# Nanobody substitutions at the surface of a MoaD/ThiS family protein

A leucine on a helix of the target sits at the center of this site, with side chains from all three nanobody CDR loops gathered around it. The target is a MoaD/ThiS family protein from a Candidatus Bathyarchaeota archaeon. All structures and outcomes here are computed predictions, and none comes from an experiment.

Target sequence: MDKYCKHFIVVKFMAILRRTALRPIILFDINEIKLKDLIKIIVLMSNQEFNKRFVFNNLLSSDILVFINGVEIGVLNGLDTILKQGDEVIFLPVVHGGGRSYLIPL

Starting nanobody (the binder): QVQLQESGGGLVQAGGSLRLSCAASGSINSDDVMGWYRQAPGKQRELVAVILSGIIIKADSVKGRFTISRDNAKNTVYLQMDSLRPEDTAVYYCNALDFEQDIDKYWGQGTQVTVSS

A model of the two together, with the target as the first chain:
Amino acid sequence: MDKYCKHFIVVKFMAILRRTALRPIILFDINEIKLKDLIKIIVLMSNQEFNKRFVFNNLLSSDILVFINGVEIGVLNGLDTILKQGDEVIFLPVVHGGGRSYLIPL
Amino acid sequence: QVQLQESGGGLVQAGGSLRLSCAASGSINSDDVMGWYRQAPGKQRELVAVILSGIIIKADSVKGRFTISRDNAKNTVYLQMDSLRPEDTAVYYCNALDFEQDIDKYWGQGTQVTVSS
């Protein structure tokens, strides 16, 4: 990881989210923030097409997995998990359909 | 349900200052994210600054010159613009995120800022 990434919270969007994201990777110059508050900032920054997939009922869509430094947030504090400089956040949408379930790979 | 009214735009000489205000009404409170965008003639609307609970994100082009702040008691967001340049000429729009049932961004009507050389 590059030295400048240690000063930022790094957000990466995967799979279908990458198609409509302003950037597939965003560097946030923020010392500390709750994940849910970062999501609100991302929603304000993003276009309507991205947000239709990213959020539902003012919350992150339930079919999007979130990993902080490789750890899924359900093992942490969920959306209340505290992010600090140097953390990597990955948003990975999953797709369920017709008797099959699969993750959308990079 | 959310209404945003900008004020404070106008004509100013390069090097001058302006302070924009955006009064929010309806369901917007101190936990909501608000921001400023601008659109110059012939260009796409671009982010200027965002504020959420004291956390501030600014576009690189305005760092050191523009300051965003919020008065929670008045439910008003300000954009203090110092050291203005002709390239800052644009319509400035306030926006906010609605947290009721749907994710919608609300926009004000915009206020014109014109910086003469």

Residues are numbered sequentially along each chain, without an antibody numbering scheme. The central leucine is target Leu44, on a helix that also carries Lys40 and Ile41. Every substitution is in the binder, and each trial builds on the running best and is compared with it.

## I103F

Ile103 in CDR3 rests against target Val55 and Asn58. What does an aromatic ring do here?

Result: Predicted binding is essentially unchanged. Phe103 touches only Val55, and binder Glu100 loses its backbone hydrogen bond to target Asn58. The running best stays.

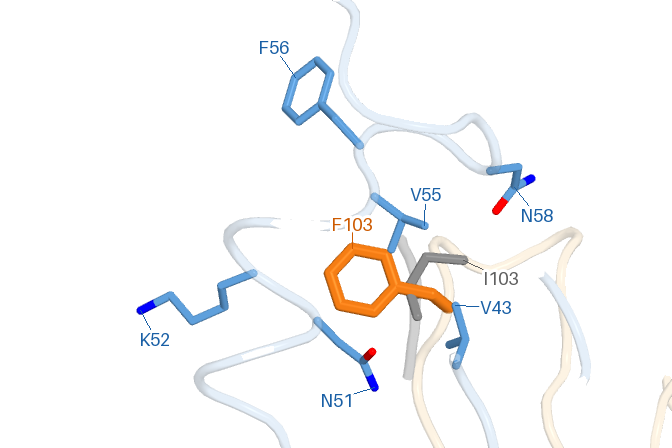
I103F near target Val55 and Asn58, with the old side chain gray, the new one orange and target residues blue. Only one of the repeated predictions is pictured each time, with dashes for its possible hydrogen bonds; a bond that most other predictions lack is treated as absent in the text.

## I57V/I103T

Ile57 in CDR2 lies on target Phe28, Ile30 and Ile41, while Ile103 meets target Val55 and Asn58. What happens when both shrink?

Result: The pair performs about the same in silico and is not kept. Val57 preserves the hydrophobic contacts, while Thr103 only grazes the target, suggesting that close packing at 103 matters little.

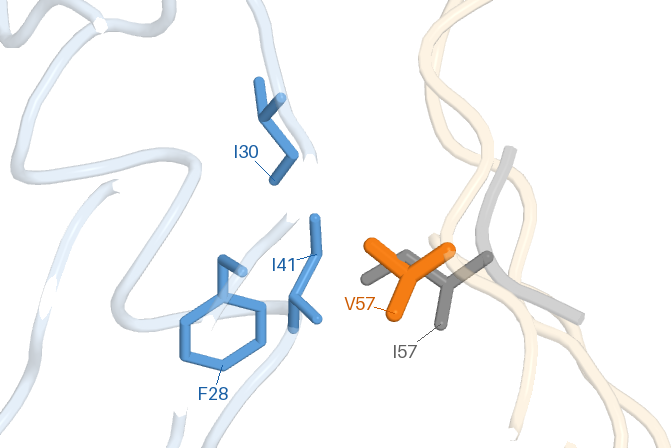
I57V beside target Phe28, Ile30 and Ile41.

## L52K/I55P/I57L/A96V

In CDR2, Leu52 contacts target Asp37, Lys40 and Ile41, Ile55 contacts target Ile30 and Ile33, and Ile57 covers the patch around target Phe28. Ala96 in CDR3 grazes target Leu44. How do these substitutions fare together?

Result: The predicted loss is large, and no reliable binding arrangement emerges. A charge beside target Lys40 or a proline in CDR2 could be disruptive, but neither is tested alone.

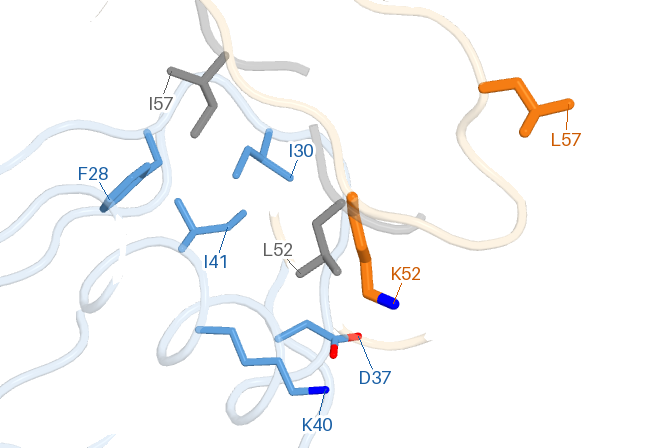
L52K and I57L laid onto the earlier design's pose, near target Phe28, Ile30, Asp37, Lys40 and Ile41.

## V33P

Val33 in CDR1 sits against target Lys40 and Leu44. What follows from a proline?

Result: V33P is computed to be favorable and becomes the running best. Pro33 keeps both contacts, and binder Asp32 gains a salt bridge with target Lys40, although binder Phe99 loses its backbone hydrogen bond to target Asn58. Proline restricts the backbone, so it may steady CDR1 against the helix.

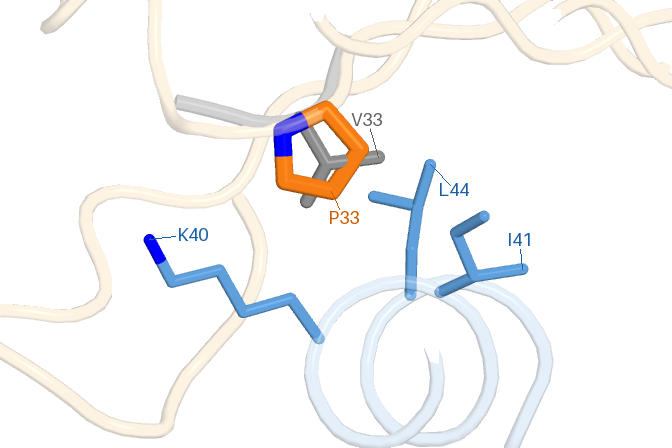
V33P beside target Lys40, Ile41 and Leu44.

## I103V

Ile103 now leans on target Val55. Does removing one carbon matter?

Result: The prediction hardly moves, so Ile103 stays. Valine makes the same contact, which suggests the extra carbon is dispensable.

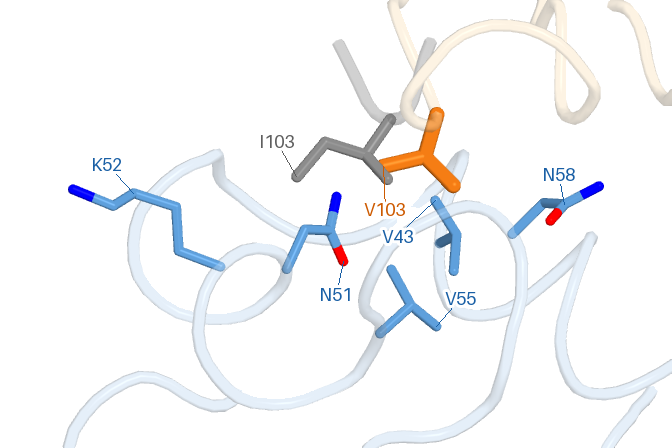
I103V near target Val55 and Asn58.

## L52N/F99Y/D104H/K105S

Leu52 contacts target Asp37 and Ile41. In CDR3, Phe99 meets target Lys40, Val55 and Asn58, and Asp104 brushes target Gln48. Lys105 lies on target Leu44 and hydrogen-bonds to the backbone of Leu44 and Ser46. What comes of replacing all four?

Result: This set is predicted to diminish binding sharply, leaving the complex uncertain. Serine is probably too short for Lys105's hydrogen bonds, and asparagine lacks leucine's hydrophobic surface, though the individual effects are unknown.

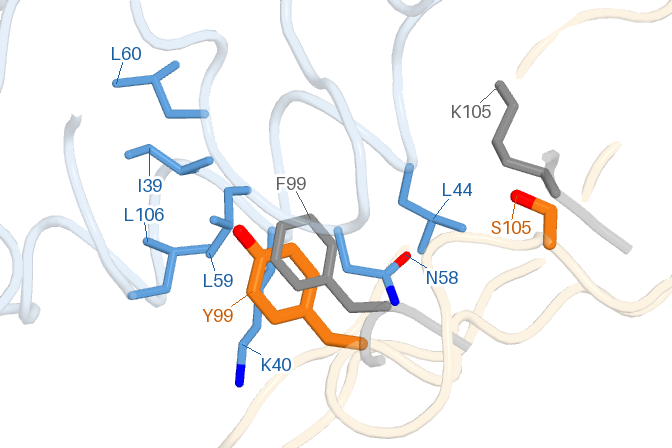
F99Y and K105S with target Lys40, Leu44 and Asn58.

## P33W/V50Y/L97I/F99T

Pro33 touches target Lys40 and Leu44, Val50 in CDR2 touches Leu44, and Leu97 in CDR3 touches target Lys40 and Val43. Phe99 spans target Lys40, Val55 and Asn58. How does this reshaped surface fare?

Result: It underperforms badly in silico, with no dependable placement on the target. Large rings at 33 and 50 may crowd the helix, but the combination hides the cause.

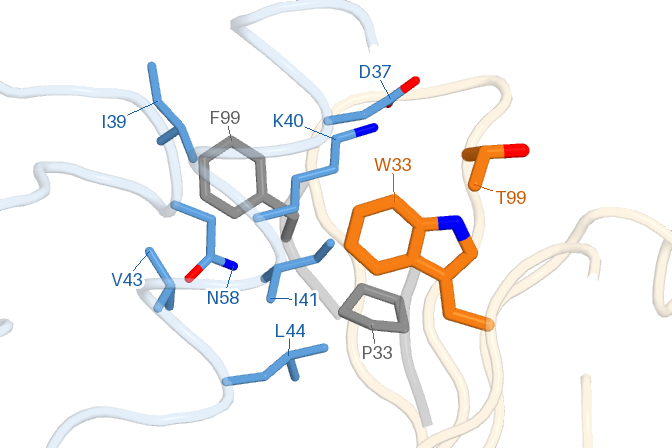
P33W and F99T around target Lys40, Leu44 and Asn58.

## M34I/N95W/I103V/D104N

Met34 in CDR1 skims target Leu44, and Asn95 in CDR3 sits against it. Ile103 contacts target Val55, and Asp104 brushes target Gln48. What do these substitutions bring?

Result: They are computed to be strongly unfavorable. Trp95 still meets Leu44, and Val103 adds packing and a backbone hydrogen bond with target Asn58. However, Asn104 has no steady contact, and binder Asp32 loses its salt bridge. The contacts do not explain so large a drop, though tryptophan's bulk is one suspect.

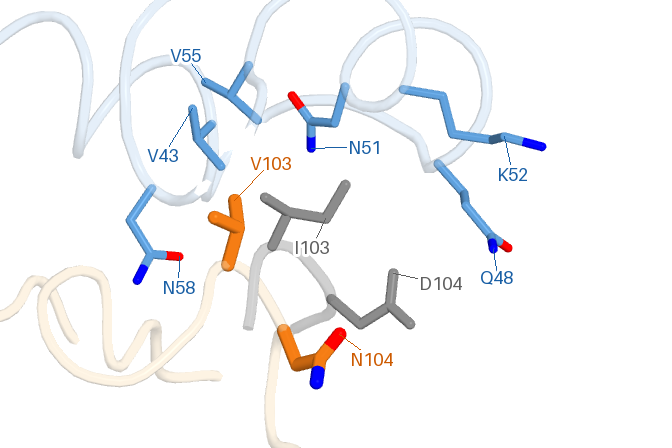
I103V and D104N near target Gln48, Val55 and Asn58.

## A96L

Ala96 makes only glancing contact with target Leu44. What does a longer hydrophobic side chain do?

Result: A96L is a predicted loss. Leu96 still only grazes Leu44. Binder Leu97 gains contact with that leucine, but the salt bridge from binder Asp32 disappears. The added bulk may shift neighboring residues without filling any gap at the interface.

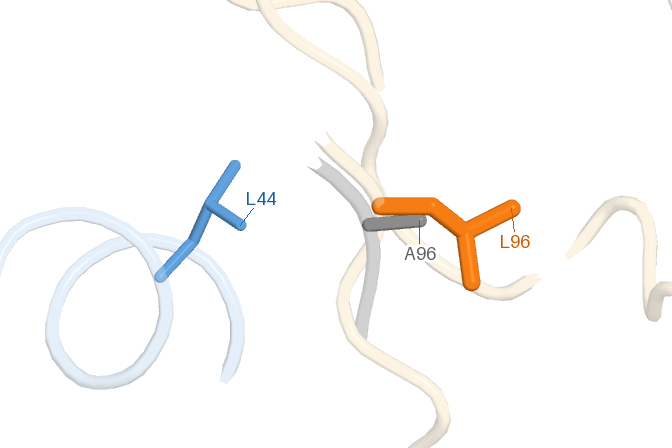
A96L beside target Leu44.

## M34L/V50W/D104L/K105M

Met34 skims target Leu44, Val50 rests on it, and Asp104 brushes target Gln48. Lys105 hydrogen-bonds to the backbone of target Leu44 and Ser46. How does a more hydrophobic set perform?

Result: A large predicted loss follows, and the binder's position becomes uncertain. Methionine lacks lysine's hydrogen-bonding amino group, and tryptophan may not fit at 50. Either could contribute.

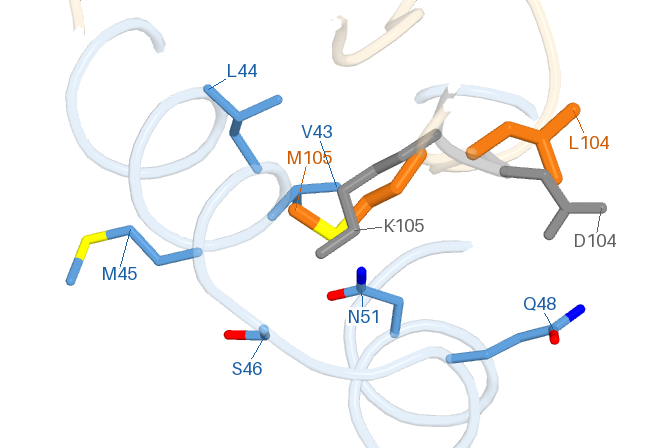
K105M and D104L laid onto the earlier design's pose, near target Leu44, Ser46 and Gln48.

## D32A/V50A/L52E/I55F

Asp32 pairs with target Lys40, and Val50 touches target Leu44. Leu52 meets target Asp37 and Ile41, and Ile55 meets target Ile30 and Ile33. What if all four change?

Result: The variant underperforms by a wide margin in silico and yields no trustworthy complex. Possible causes include the removed salt bridge, thinner packing at 50 and repulsion between binder Glu52 and target Asp37.

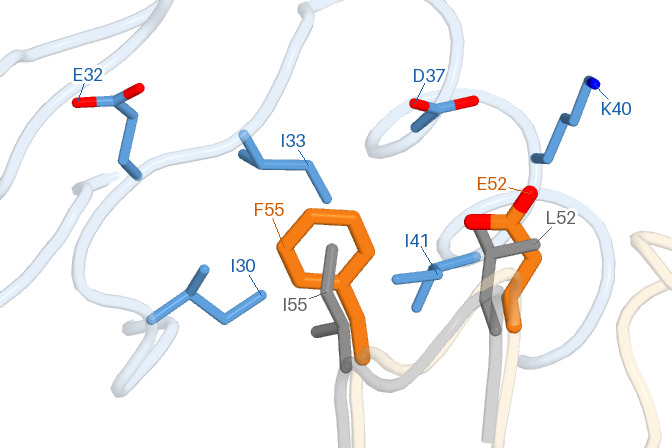
I55F and L52E near target Ile30, Ile33, Asp37 and Ile41.

## I55L

Ile55 lies against target Ile30 and Ile33. Does its isomer behave differently?

Result: I55L is predicted to diminish binding. Leucine touches the same residues, so the contacts offer no explanation. Isoleucine branches at the beta carbon, next to the backbone, and that shape may suit CDR2 better.

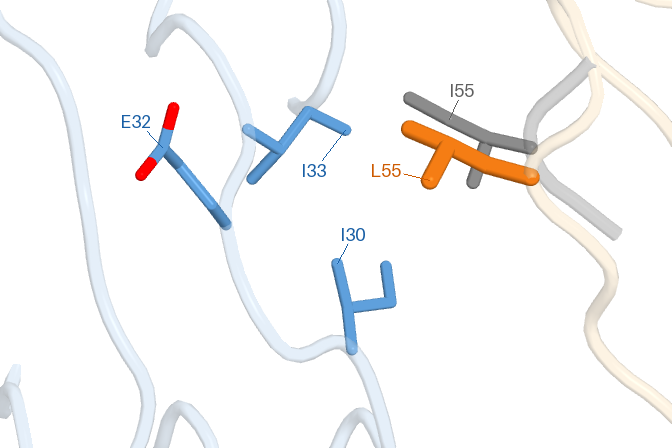
I55L beside target Ile30, Glu32 and Ile33.

## I55T/I56T

Ile55 contacts target Ile30 and Ile33, while Ile56 has no steady target partner. What happens with threonine at both?

Result: The pair outperforms the running best in silico and replaces it. Thr55 contacts only Ile30, and Thr56 still has no partner. Threonine keeps beta branching while reducing hydrophobic surface that may be exposed to water. Neither substitution can be credited separately.

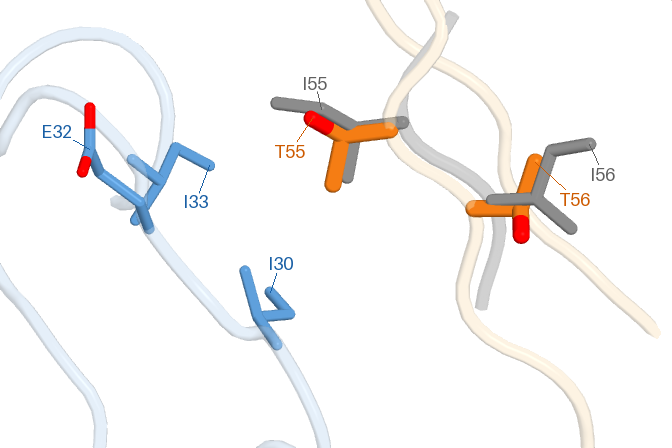
I55T and I56T near target Ile30, Glu32 and Ile33.

## D31W/A96Q/Q101N/I103D

Asp31 in CDR1 makes a backbone hydrogen bond to target Lys40. Ala96 grazes target Leu44, Gln101 grazes target Asn58, and Ile103 now meets target Asn51, Lys52 and Val55. How do these replacements fare?

Result: The set is computed to be very unfavorable, with no reliable docked arrangement. Enlarging position 96 echoes A96L, and a charge beside target Val55 may be costly, but the cause is unresolved.

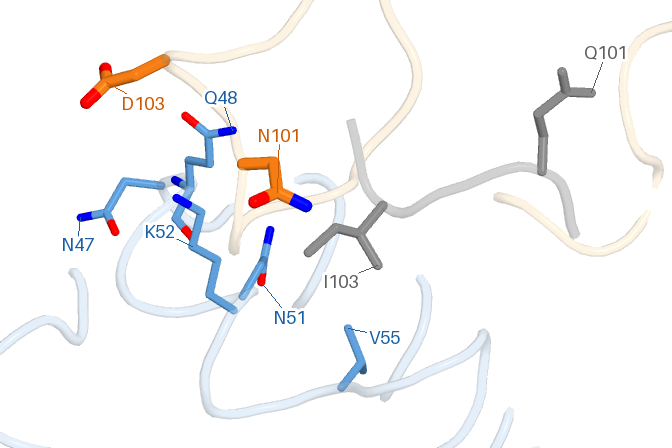
I103D and Q101N laid onto the earlier design's pose, near target Asn51, Lys52 and Val55.

## L52Y/D102Y

Leu52 rests on target Asp37 and Ile41, while Asp102 in CDR3 skims target Asn58. What do two tyrosines do?

Result: Predicted binding falls steeply, and the complex cannot be modelled with confidence. Every variant replacing Leu52 has fared this way, hinting that its size and hydrophobicity suit the helix, although each also carries other substitutions.

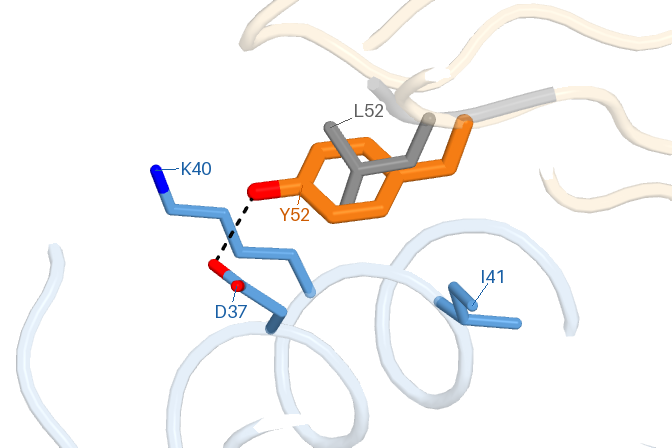
L52Y beside target Asp37, Lys40 and Ile41.

## D31Y

Asp31 reaches target Lys40 through a backbone hydrogen bond. Does its side chain matter?

Result: D31Y is computed to be neutral and is not kept. The hydrogen bond persists, as a backbone interaction can. Binder Leu52 gains contact with Lys40, while binder Phe99 leaves target Val55. Binder Asp32 loses its salt bridge, which therefore seems dispensable.

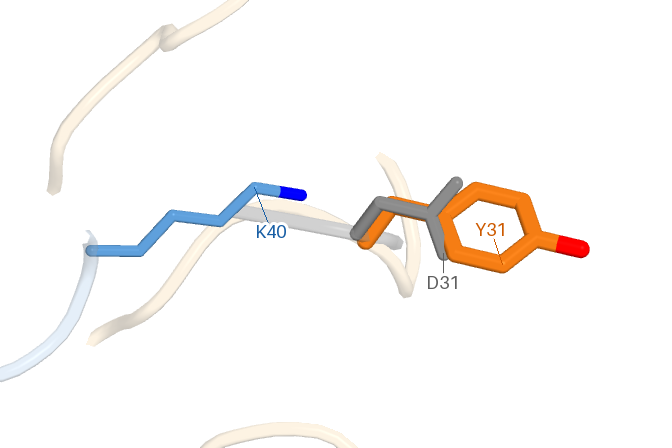
D31Y beside target Lys40.

## F99T/Q101G/D102P/I103V

Phe99 now contacts target Val43, Val55 and Asn58. Gln101 and Asp102 graze Asn58, and Ile103 meets target Asn51, Lys52 and Val55. What comes of reworking this stretch of CDR3?

Result: The combination is predicted to boost binding and becomes the running best. Thr99 rests on target Lys40, while Gly101 and Pro102 skim target Asn57 and Asn58. Val103 contacts target Val55 and Asn58 and forms a backbone-to-backbone hydrogen bond with Asn57.

Elsewhere, binder Tyr37 gains a hydrogen bond to the backbone of target Met45, and binder Leu52 touches target Lys40, while binder Asp104 loses a hydrogen bond to target Gln48. Glycine and proline may favor a turn that aligns the two loops. I103V alone is neutral in an earlier background, so the credit stays with the set.

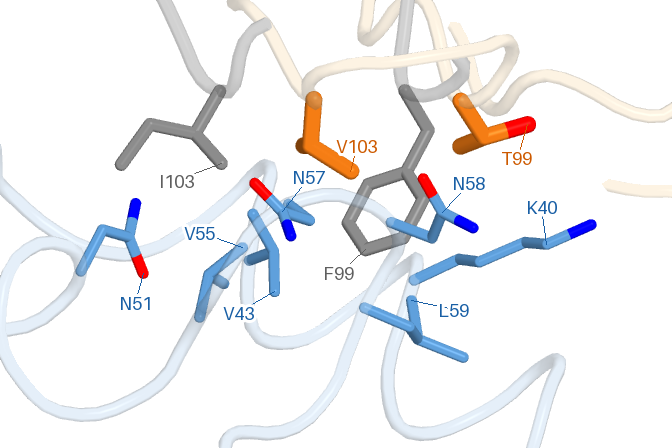
I103V and F99T near target Lys40, Val55, Asn57 and Asn58.

## The final design

The overall best carries V33P/I55T/I56T/F99T/Q101G/D102P/I103V. It far outperforms the start in silico, and its interface is modelled with confidence.

Final sequence: QVQLQESGGGLVQAGGSLRLSCAASGSINSDDPMGWYRQAPGKQRELVAVILSGTTIKADSVKGRFTISRDNAKNTVYLQMDSLRPEDTAVYYCNALDTEGPVDKYWGQGTQVTVSS

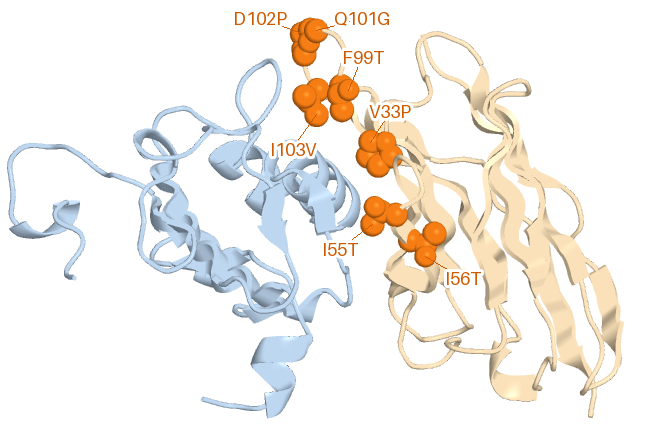
The whole final complex, with the target pale blue, the binder pale orange and side chains that differ from the start as orange spheres.

## What this target wants from a binder

The predictions favor compact side chains around target Lys40, Ile41 and Leu44, supplied by binder Pro33, Val50, Leu52, Asn95 and Leu97. Binder Tyr37 and Lys105 add hydrogen-bond donors for the target backbone at the helix end. In the framework, binder Leu47 covers target Met45, and binder Lys63 pairs with target Asp29.

Over target Phe28, Ile30 and Ile33, the predictions favor beta-branched residues: isoleucine or valine at binder position 57, and threonine at 55 together with Thr56. Beside target Val55, Asn57 and Asn58, they favor the CDR3 combination of Thr99, Gly101, Pro102 and Val103.

They argue against leucine at binder positions 55 and 96. More tentatively, since the evidence comes from combined substitutions, they disfavor large rings at 33, 50 and 95 and the replacement of Leu52 or Lys105.